The target is a DUF86 domain-containing protein from Alphaproteobacteria, and the sequence shown may be one domain of it. The binder is a minibinder of 91 residues.

Target sequence: MQSGKLPQVRLRHIIESIDGIIDATTGVSGREIAESFVLMRALERAIQIISEAAKELPAEMRALEPSVPWTDVIGIGNVLRHEYHRVREETLLAILTDELPVLRLAAVRLLAGIESQPR

Starting binder sequence: MSRAASERGRRERRRLFPVEVRPDGTVVASKGFARALAQVLGRPPSEPPERVIPRAEFLRRLEEAIERLRGRPEHASLVAAFERLAEFLRQ

The site on the target is mostly helical. One stretch runs from Asp19 to Thr25, a short loop covers Thr26 to Ser29, and helix resumes through Gly30 and Ile33; a second helical stretch, from Leu96 to Arg109, completes the surface. Its chemistry is mixed: greasy residues such as Ile22, Ile33, Pro101 and Leu105 lie among acidic ones (Asp19, Asp23, Asp98) and basic ones (Arg104, Arg109). Everything below, structures and outcomes alike, is computed from a model's rating of the interface; nothing is measured at the bench.

The starting binder is the first reference. Its Phe17 reaches Ile33, Leu96 and Thr97 of the target, helix 2 lies along Thr97 to Leu105, and helix 4 faces Asp19 and Asp23.

The first design carries p.Leu78Tyr, on the binder's helix 4. Binding after p.Leu78Tyr is predicted to be stronger than in the reference. Leu78 makes only slight contact with the target's Leu105. Tyr78 lies against Arg104 and Leu105, and its side chain hydrogen-bonds to the backbone of Pro101. The likely reason is that tyrosine pairs a broad ring with a polar hydroxyl, where leucine offers only grease. Tyr78 enters the reference.

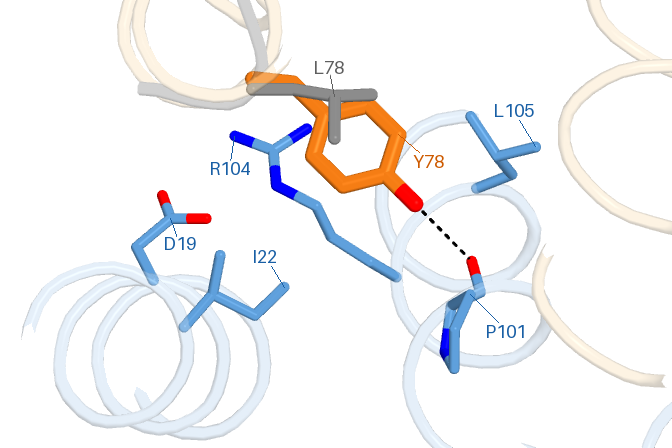
Close-up of p.Leu78Tyr with the target's Asp19, Ile22, Pro101, Arg104 and Leu105; the old side chain is gray, the new one orange and the target's residues blue. The close-ups each come from a single predicted structure, whose polar contacts are dashed; a bond that most other predictions lack is treated as absent in the text.

The next design combines p.Pro18Thr, in a loop, with p.Gly32Thr and p.Gln39Met, both on helix 2. The set is likely a setback, and a large one against the reference. The model finds no dependable pose, so the new contacts cannot be read. In the reference, Pro18 has no steady contact, Gly32 shares a backbone-to-backbone hydrogen bond with the target's Thr97, and Gln39 lies on Leu105 and hydrogen-bonds to Arg109. Methionine cannot offer Arg109 a comparable polar partner, which may contribute, but the three edits are not separated. The reference stands.

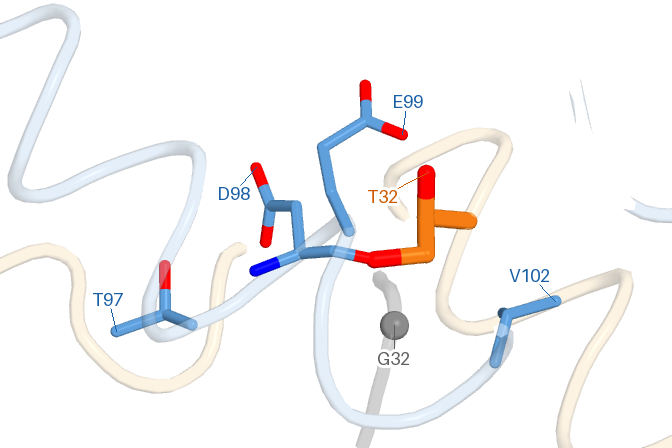
Close-up of p.Gly32Thr with the target's Thr97, Asp98, Glu99 and Val102.

Two edits follow: p.Arg15Gln in the N-terminal loop and p.Phe33Trp on helix 2. Annotation for the pair: affinity-enhancing, as a prediction against the reference. Arg15 rests on the target's Ser29, while Gln15 forms a backbone-to-backbone hydrogen bond with Gly30. Phe33 only grazes Thr97 and Pro101; Trp33 settles against Ile22 and Pro101. Tryptophan's larger aromatic surface plausibly suits these apolar neighbors, though the gain belongs to the pair. Both edits are kept in the reference.

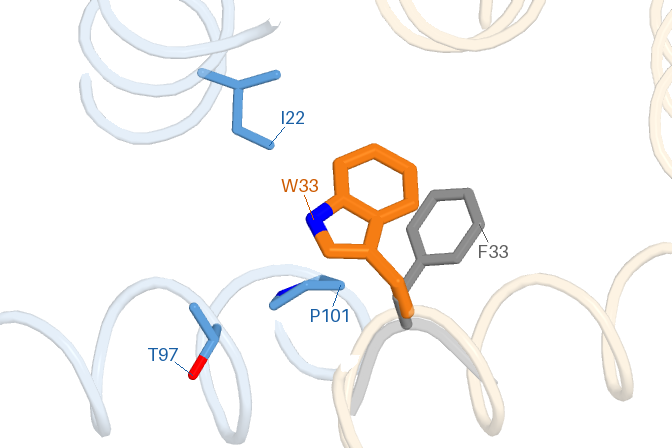
Close-up of p.Phe33Trp with the target's Ile22, Thr97 and Pro101.

Now p.Leu16Val in the loop, p.Lys31Arg on helix 2 and p.Ala81His on helix 4 are made together. Entry for this triple variant, verdict: improved binder, by prediction, relative to the reference. Val16 touches the target's Gly27 more lightly than Leu16 does. Arg31 keeps the backbone hydrogen bond to Asp98 but not the lysine's packing there. His81 gains most, contacting Ile22 and Thr26 and hydrogen-bonding to Thr26, where Ala81 has only faint contact. Elsewhere, Tyr78 leaves Ile22, Arg84 loses a hydrogen bond to the backbone of Asp23, and Leu85 leaves Thr26. Histidine's added size and polarity may outweigh these losses, but no single edit can be credited. All three join the reference.

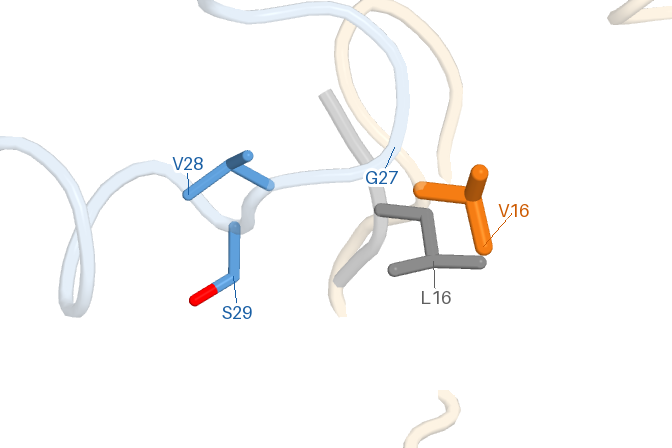
Close-up of p.Leu16Val with the target's Gly27, Val28 and Ser29.

The next design holds p.Phe17Pro in the loop, with p.Tyr78Leu and p.Arg84Lys on helix 4. Curator note — with these three in place, the binder plausibly binds the target far worse than the reference does. No trustworthy pose emerges. At stake are the packing of Phe17 on Ile33, Leu96 and Thr97, the contacts of Tyr78 with Pro101, Arg104 and Leu105, and the salt bridge from Arg84 to Asp23. Lysine preserves the charge at 84, so the larger chemical changes, at 17 and 78, are the likelier culprits. The reference is unchanged.

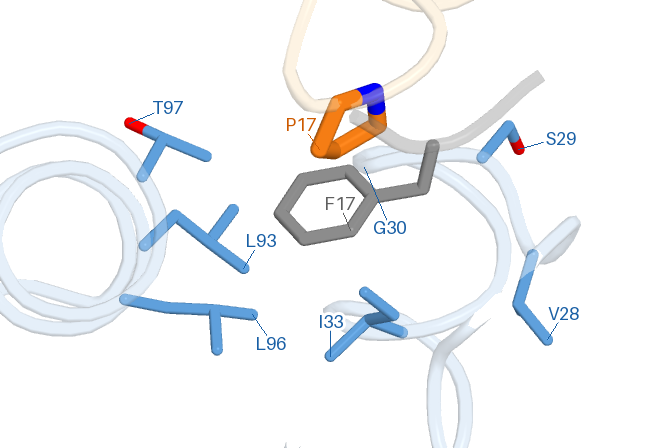
Close-up of p.Phe17Pro with the target's Val28, Ser29, Gly30, Ile33, Leu93, Leu96 and Thr97.

p.Tyr78Leu is then tried alone. Binding after p.Tyr78Leu is predicted to be far weaker than in the reference. Here the pose is readable: Leu78 only brushes Arg104 and Leu105, and the side-chain hydrogen bond to the backbone of Pro101 is gone. Small gains elsewhere, with Val16 closer on Gly27 and a backbone hydrogen bond from Gly32 to Asp98, do not make up for it. Leucine lacks both the ring and the hydroxyl, which probably explains the drop. Tyr78 stays.

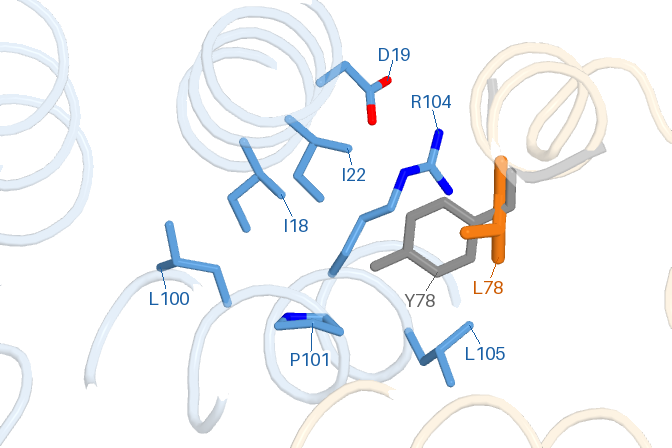
Close-up of p.Tyr78Leu with the target's Ile18, Asp19, Ile22, Leu100, Pro101, Arg104 and Leu105.

Helix 2 is edited next, with p.Gly32Ile and p.Gln39Trp. The pair is likely a setback, again a large one relative to the reference. The model offers no reliable pose. Gly32 normally meets the backbone of Thr97 through its own backbone, and Gln39 contacts Leu105 and Arg109. Isoleucine puts a branched side chain where glycine has none, so crowding is a reasonable suspicion; the tryptophan could equally be at fault. Neither edit is kept.

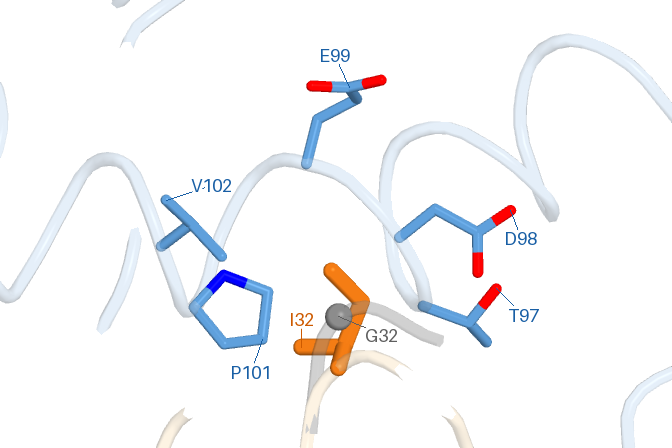
Close-up of p.Gly32Ile with the target's Thr97, Asp98, Glu99, Pro101 and Val102.

A single edit on helix 2 comes next, p.Arg35Ala. Annotation for p.Arg35Ala: affinity-neutral, predicted to be about level with the reference. Arg35 has only a light contact with the target's Val102, and Ala35 has much the same. The arginine's length and charge appear to earn little at this spot. The reference keeps Arg35.

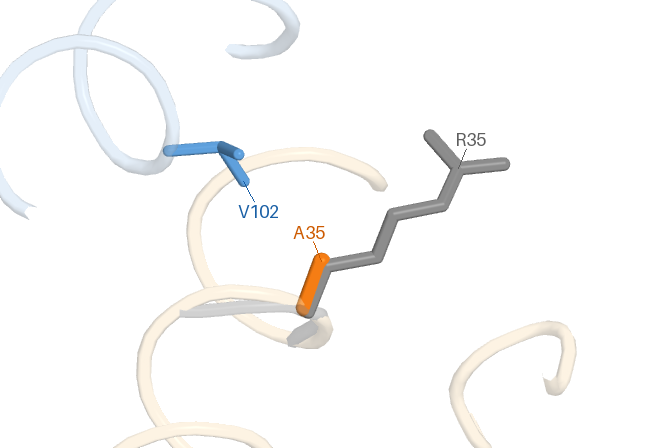
Close-up of p.Arg35Ala with the target's Val102.

Next come p.Phe17Pro in the loop, p.Arg55Leu on helix 3 and p.Tyr78Leu on helix 4. Entry for this variant, verdict: impaired binder, predicted to fall far below the reference. The pose is too uncertain to interpret. Arg55 has no steady contact with the target beforehand, whereas Phe17 and Tyr78 both do. Since p.Tyr78Leu alone already brings a large predicted loss, it may account for much of this one, leaving the share of the other two edits open. The reference holds.

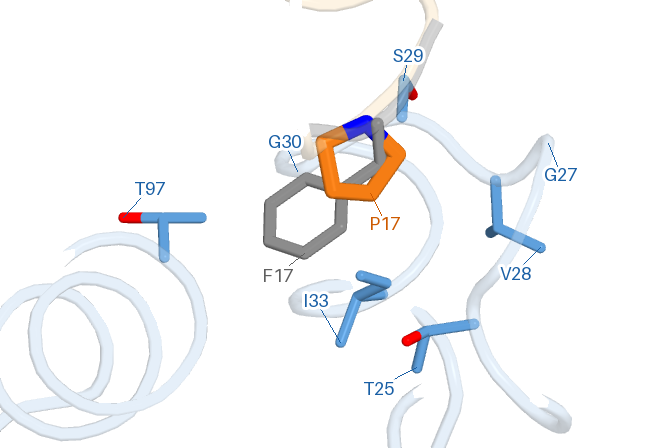
Close-up of p.Phe17Pro with the target's Thr25, Gly27, Val28, Ser29, Gly30, Ile33 and Thr97.

Another design pairs p.Glu74Asp, in the loop before helix 4, with p.Tyr78Asp. Curator note — with both in place, the binder plausibly binds the target much worse than the reference. Once more there is no pose to rely on. Glu74 hydrogen-bonds to Arg104 through its backbone and rests on Val108; Tyr78 covers Pro101, Arg104 and Leu105. Aspartate at 78 is small and charged, a poor substitute for an aromatic ring over Pro101 and Leu105, and this probably matters, though the edits are not tested apart. Both are dropped.

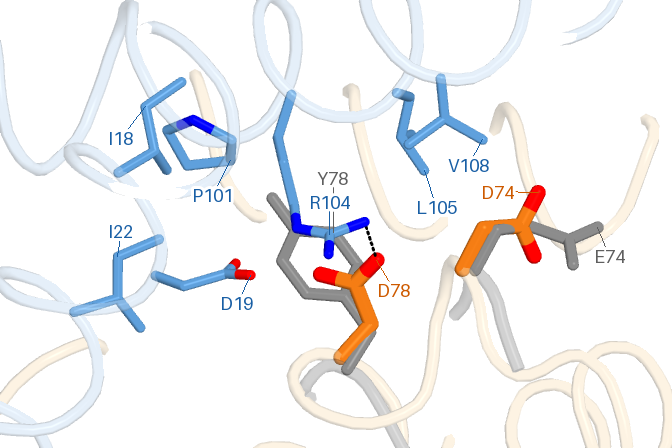
Close-up of p.Tyr78Asp and p.Glu74Asp with the target's Ile18, Asp19, Ile22, Pro101, Arg104, Leu105 and Val108.

Three edits come next: p.Gly32His and p.Trp33Gly on helix 2, and p.His75Tyr in the loop. Binding after this set is predicted to be far weaker than in the reference. The binding arrangement cannot be resolved with any assurance. Trp33 lies on Ile22 and Pro101 in the reference, and His75 on Val108. Glycine has no side chain to replace the tryptophan's apolar surface, a likely part of the loss, but the blame remains shared. The reference carries on as before.

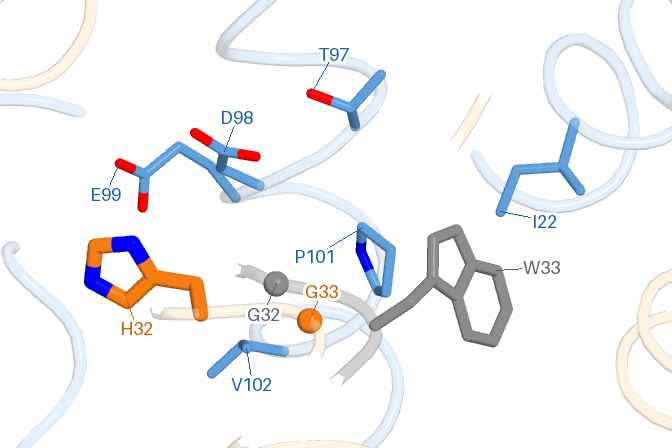
Close-up of p.Gly32His and p.Trp33Gly with the target's Ile22, Thr97, Asp98, Glu99, Pro101 and Val102.

p.Ser30Ala is tested alone, in the loop just ahead of helix 2. p.Ser30Ala is likely a setback, plain but short of the largest losses, against the reference. Ser30 packs against Thr97 and hydrogen-bonds through its side chain to that residue's backbone. Ala30 keeps the packing and loses the bond. The missing hydroxyl is the likely cause. Ser30 remains.

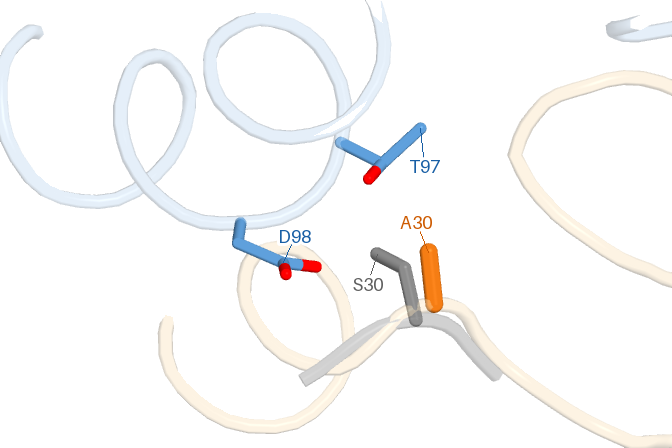
Close-up of p.Ser30Ala with the target's Thr97 and Asp98.

The same position returns in p.Ser30Gln, together with p.Gln39Ile on helix 2 and p.Glu74His in the loop. Annotation for the trio: affinity-reducing, by a large predicted margin below the reference. The binder now sits differently on the target. Gln30 hydrogen-bonds to the target's Ser36, Ile39 packs against Ile21, Ala42 and Arg45, and His74 finds no steady partner. Isoleucine cannot replace glutamine's polar contact with Arg109, which may help to unseat the original pose, but any of the three could be responsible. None is kept.

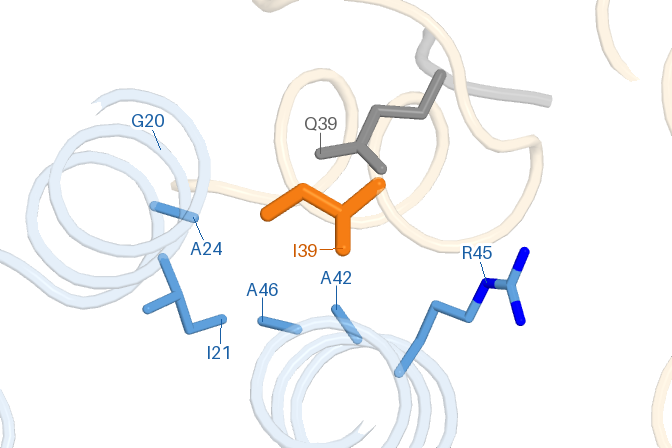
Close-up of p.Gln39Ile with the target's Gly20, Ile21, Ala24, Ala42, Arg45 and Ala46, the old binder laid onto the new pose.

Next, p.His75Leu in the loop is joined by p.Tyr78Trp and p.His81Tyr on helix 4. Entry for this variant, verdict: impaired binder, with a large predicted loss against the reference. The model commits to no clear pose. The reference contacts in question are His75 on Val108, Tyr78 on Pro101, Arg104 and Leu105, and His81 on Ile22 and Thr26. Tryptophan is aromatic but bulkier than tyrosine, so a ring alone may not be enough at 78; the companion edits keep that uncertain. The reference is retained.

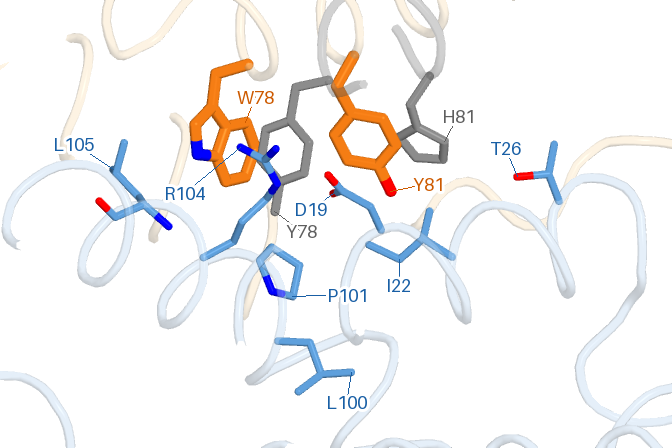
Close-up of p.Tyr78Trp and p.His81Tyr with the target's Asp19, Ile22, Thr26, Leu100, Pro101, Arg104 and Leu105.

Helix 4 is edited again with p.Ser77Thr and p.Arg84Asn. Curator note — with both in place, the binder plausibly binds the target about as well as the reference. Thr77 keeps the hydrogen bond and packing with Asp19, as expected of another small hydroxyl residue. Asn84 loses the salt bridge to Asp23 and only skims Thr26. His75 also leaves Val108, and His81 gives up its contacts with Ile22 and Thr26. The contacts do not explain why so many losses cost so little. With no clear gain, neither edit is adopted.

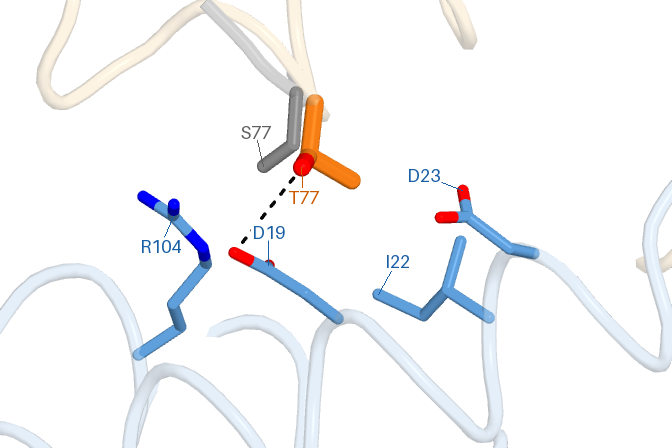
Close-up of p.Ser77Thr with the target's Asp19, Ile22, Asp23 and Arg104.

Position 78 is tested alone once more, as p.Tyr78Ala. Binding after p.Tyr78Ala is predicted to be far weaker than in the reference. Ala78 only just meets Arg104, losing Pro101 and Leu105. Val16 draws closer to Gly27, Phe17 gains a backbone-to-backbone hydrogen bond with Val28, and His81 moves from Thr26 to Asp19, yet the result is still poor. Alanine is probably too small to fill the tyrosine's place. The edit is not carried forward.

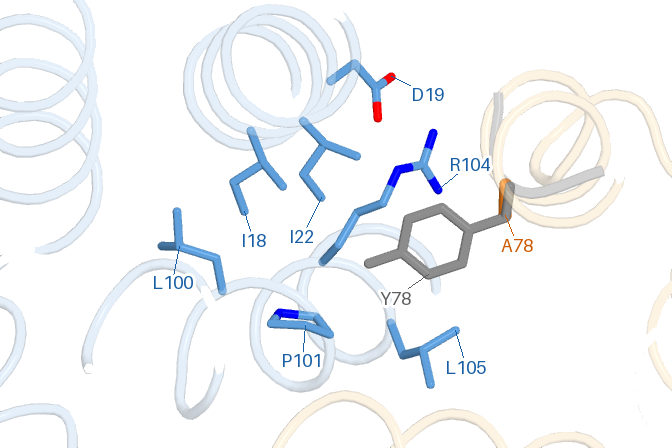
Close-up of p.Tyr78Ala with the target's Ile18, Asp19, Ile22, Leu100, Pro101, Arg104 and Leu105.

One more design joins p.Arg31Gly and p.Gln39Glu on helix 2 with p.Ser77Ala on helix 4. The trio is likely a setback, large against the reference. Gly31 keeps the backbone hydrogen bond to Asp98. Glu39 stays on Leu105 and forms a salt bridge with Arg109, a sensible pairing of opposite charges. His75 even gains a hydrogen bond to Arg104. Ala77 still packs on Asp19 but, lacking a hydroxyl, loses the hydrogen bond. That one loss seems too small for so large a drop, and the contacts leave the rest unexplained.

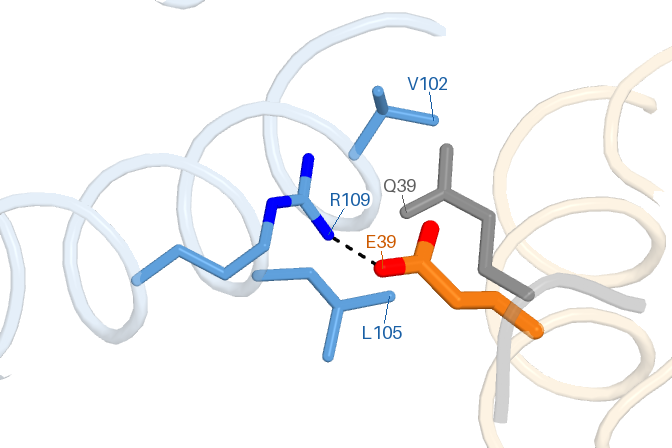
Close-up of p.Gln39Glu with the target's Val102, Leu105 and Arg109.

The reference therefore ends as the best design, predicted to be far better than the start. It carries p.Arg15Gln, p.Leu16Val, p.Lys31Arg, p.Phe33Trp, p.Leu78Tyr and p.Ala81His.

Final binder sequence: MSRAASERGRRERRQVFPVEVRPDGTVVASRGWARALAQVLGRPPSEPPERVIPRAEFLRRLEEAIERLRGRPEHASYVAHFERLAEFLRQ

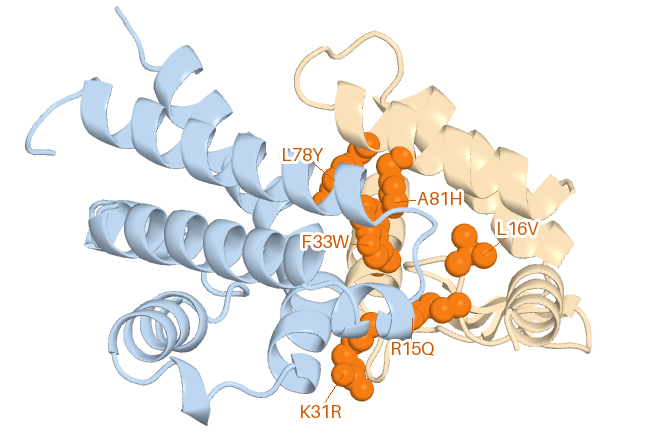
The whole final complex, with the target in pale blue, the binder in pale orange and the side chains that differ from the start as orange spheres.

What the predictions favor for this target begins with binder position 78. It wants tyrosine, lying on Pro101, Arg104 and Leu105 and hydrogen-bonding to the backbone of Pro101. Leucine and alanine each fail there alone; aspartate and tryptophan appear only in failing combinations. Position 30 wants a small hydroxyl side chain: serine bonds to the backbone of Thr97, and alanine alone is predicted to be worse.

Other preferences are less certain because edits came together. Position 32 is best left as glycine beside Thr97, since threonine, isoleucine and histidine all occur in failing sets. Position 39 favors glutamine, which reaches both Leu105 and Arg109; methionine, tryptophan, isoleucine and glutamate all sit in failing sets, the last despite its salt bridge. A broad aromatic at 33, against Ile22 and Pro101, and histidine at 81, near Ile22 and Thr26, both arrive in improved designs, though with company. Phe17 fills an apolar spot by Ile33 and Leu96, and proline there is untested apart from the loss of Tyr78.

Some positions look forgiving. Arg35 can become alanine at little predicted cost, and threonine at 77 with asparagine at 84 is tolerated as a pair, so the salt bridge to Asp23 does not look essential. The main things to avoid are trimming the tyrosine at 78, removing the hydroxyl at 30 and, more tentatively, adding side-chain bulk at 32 or replacing the glutamine at 39.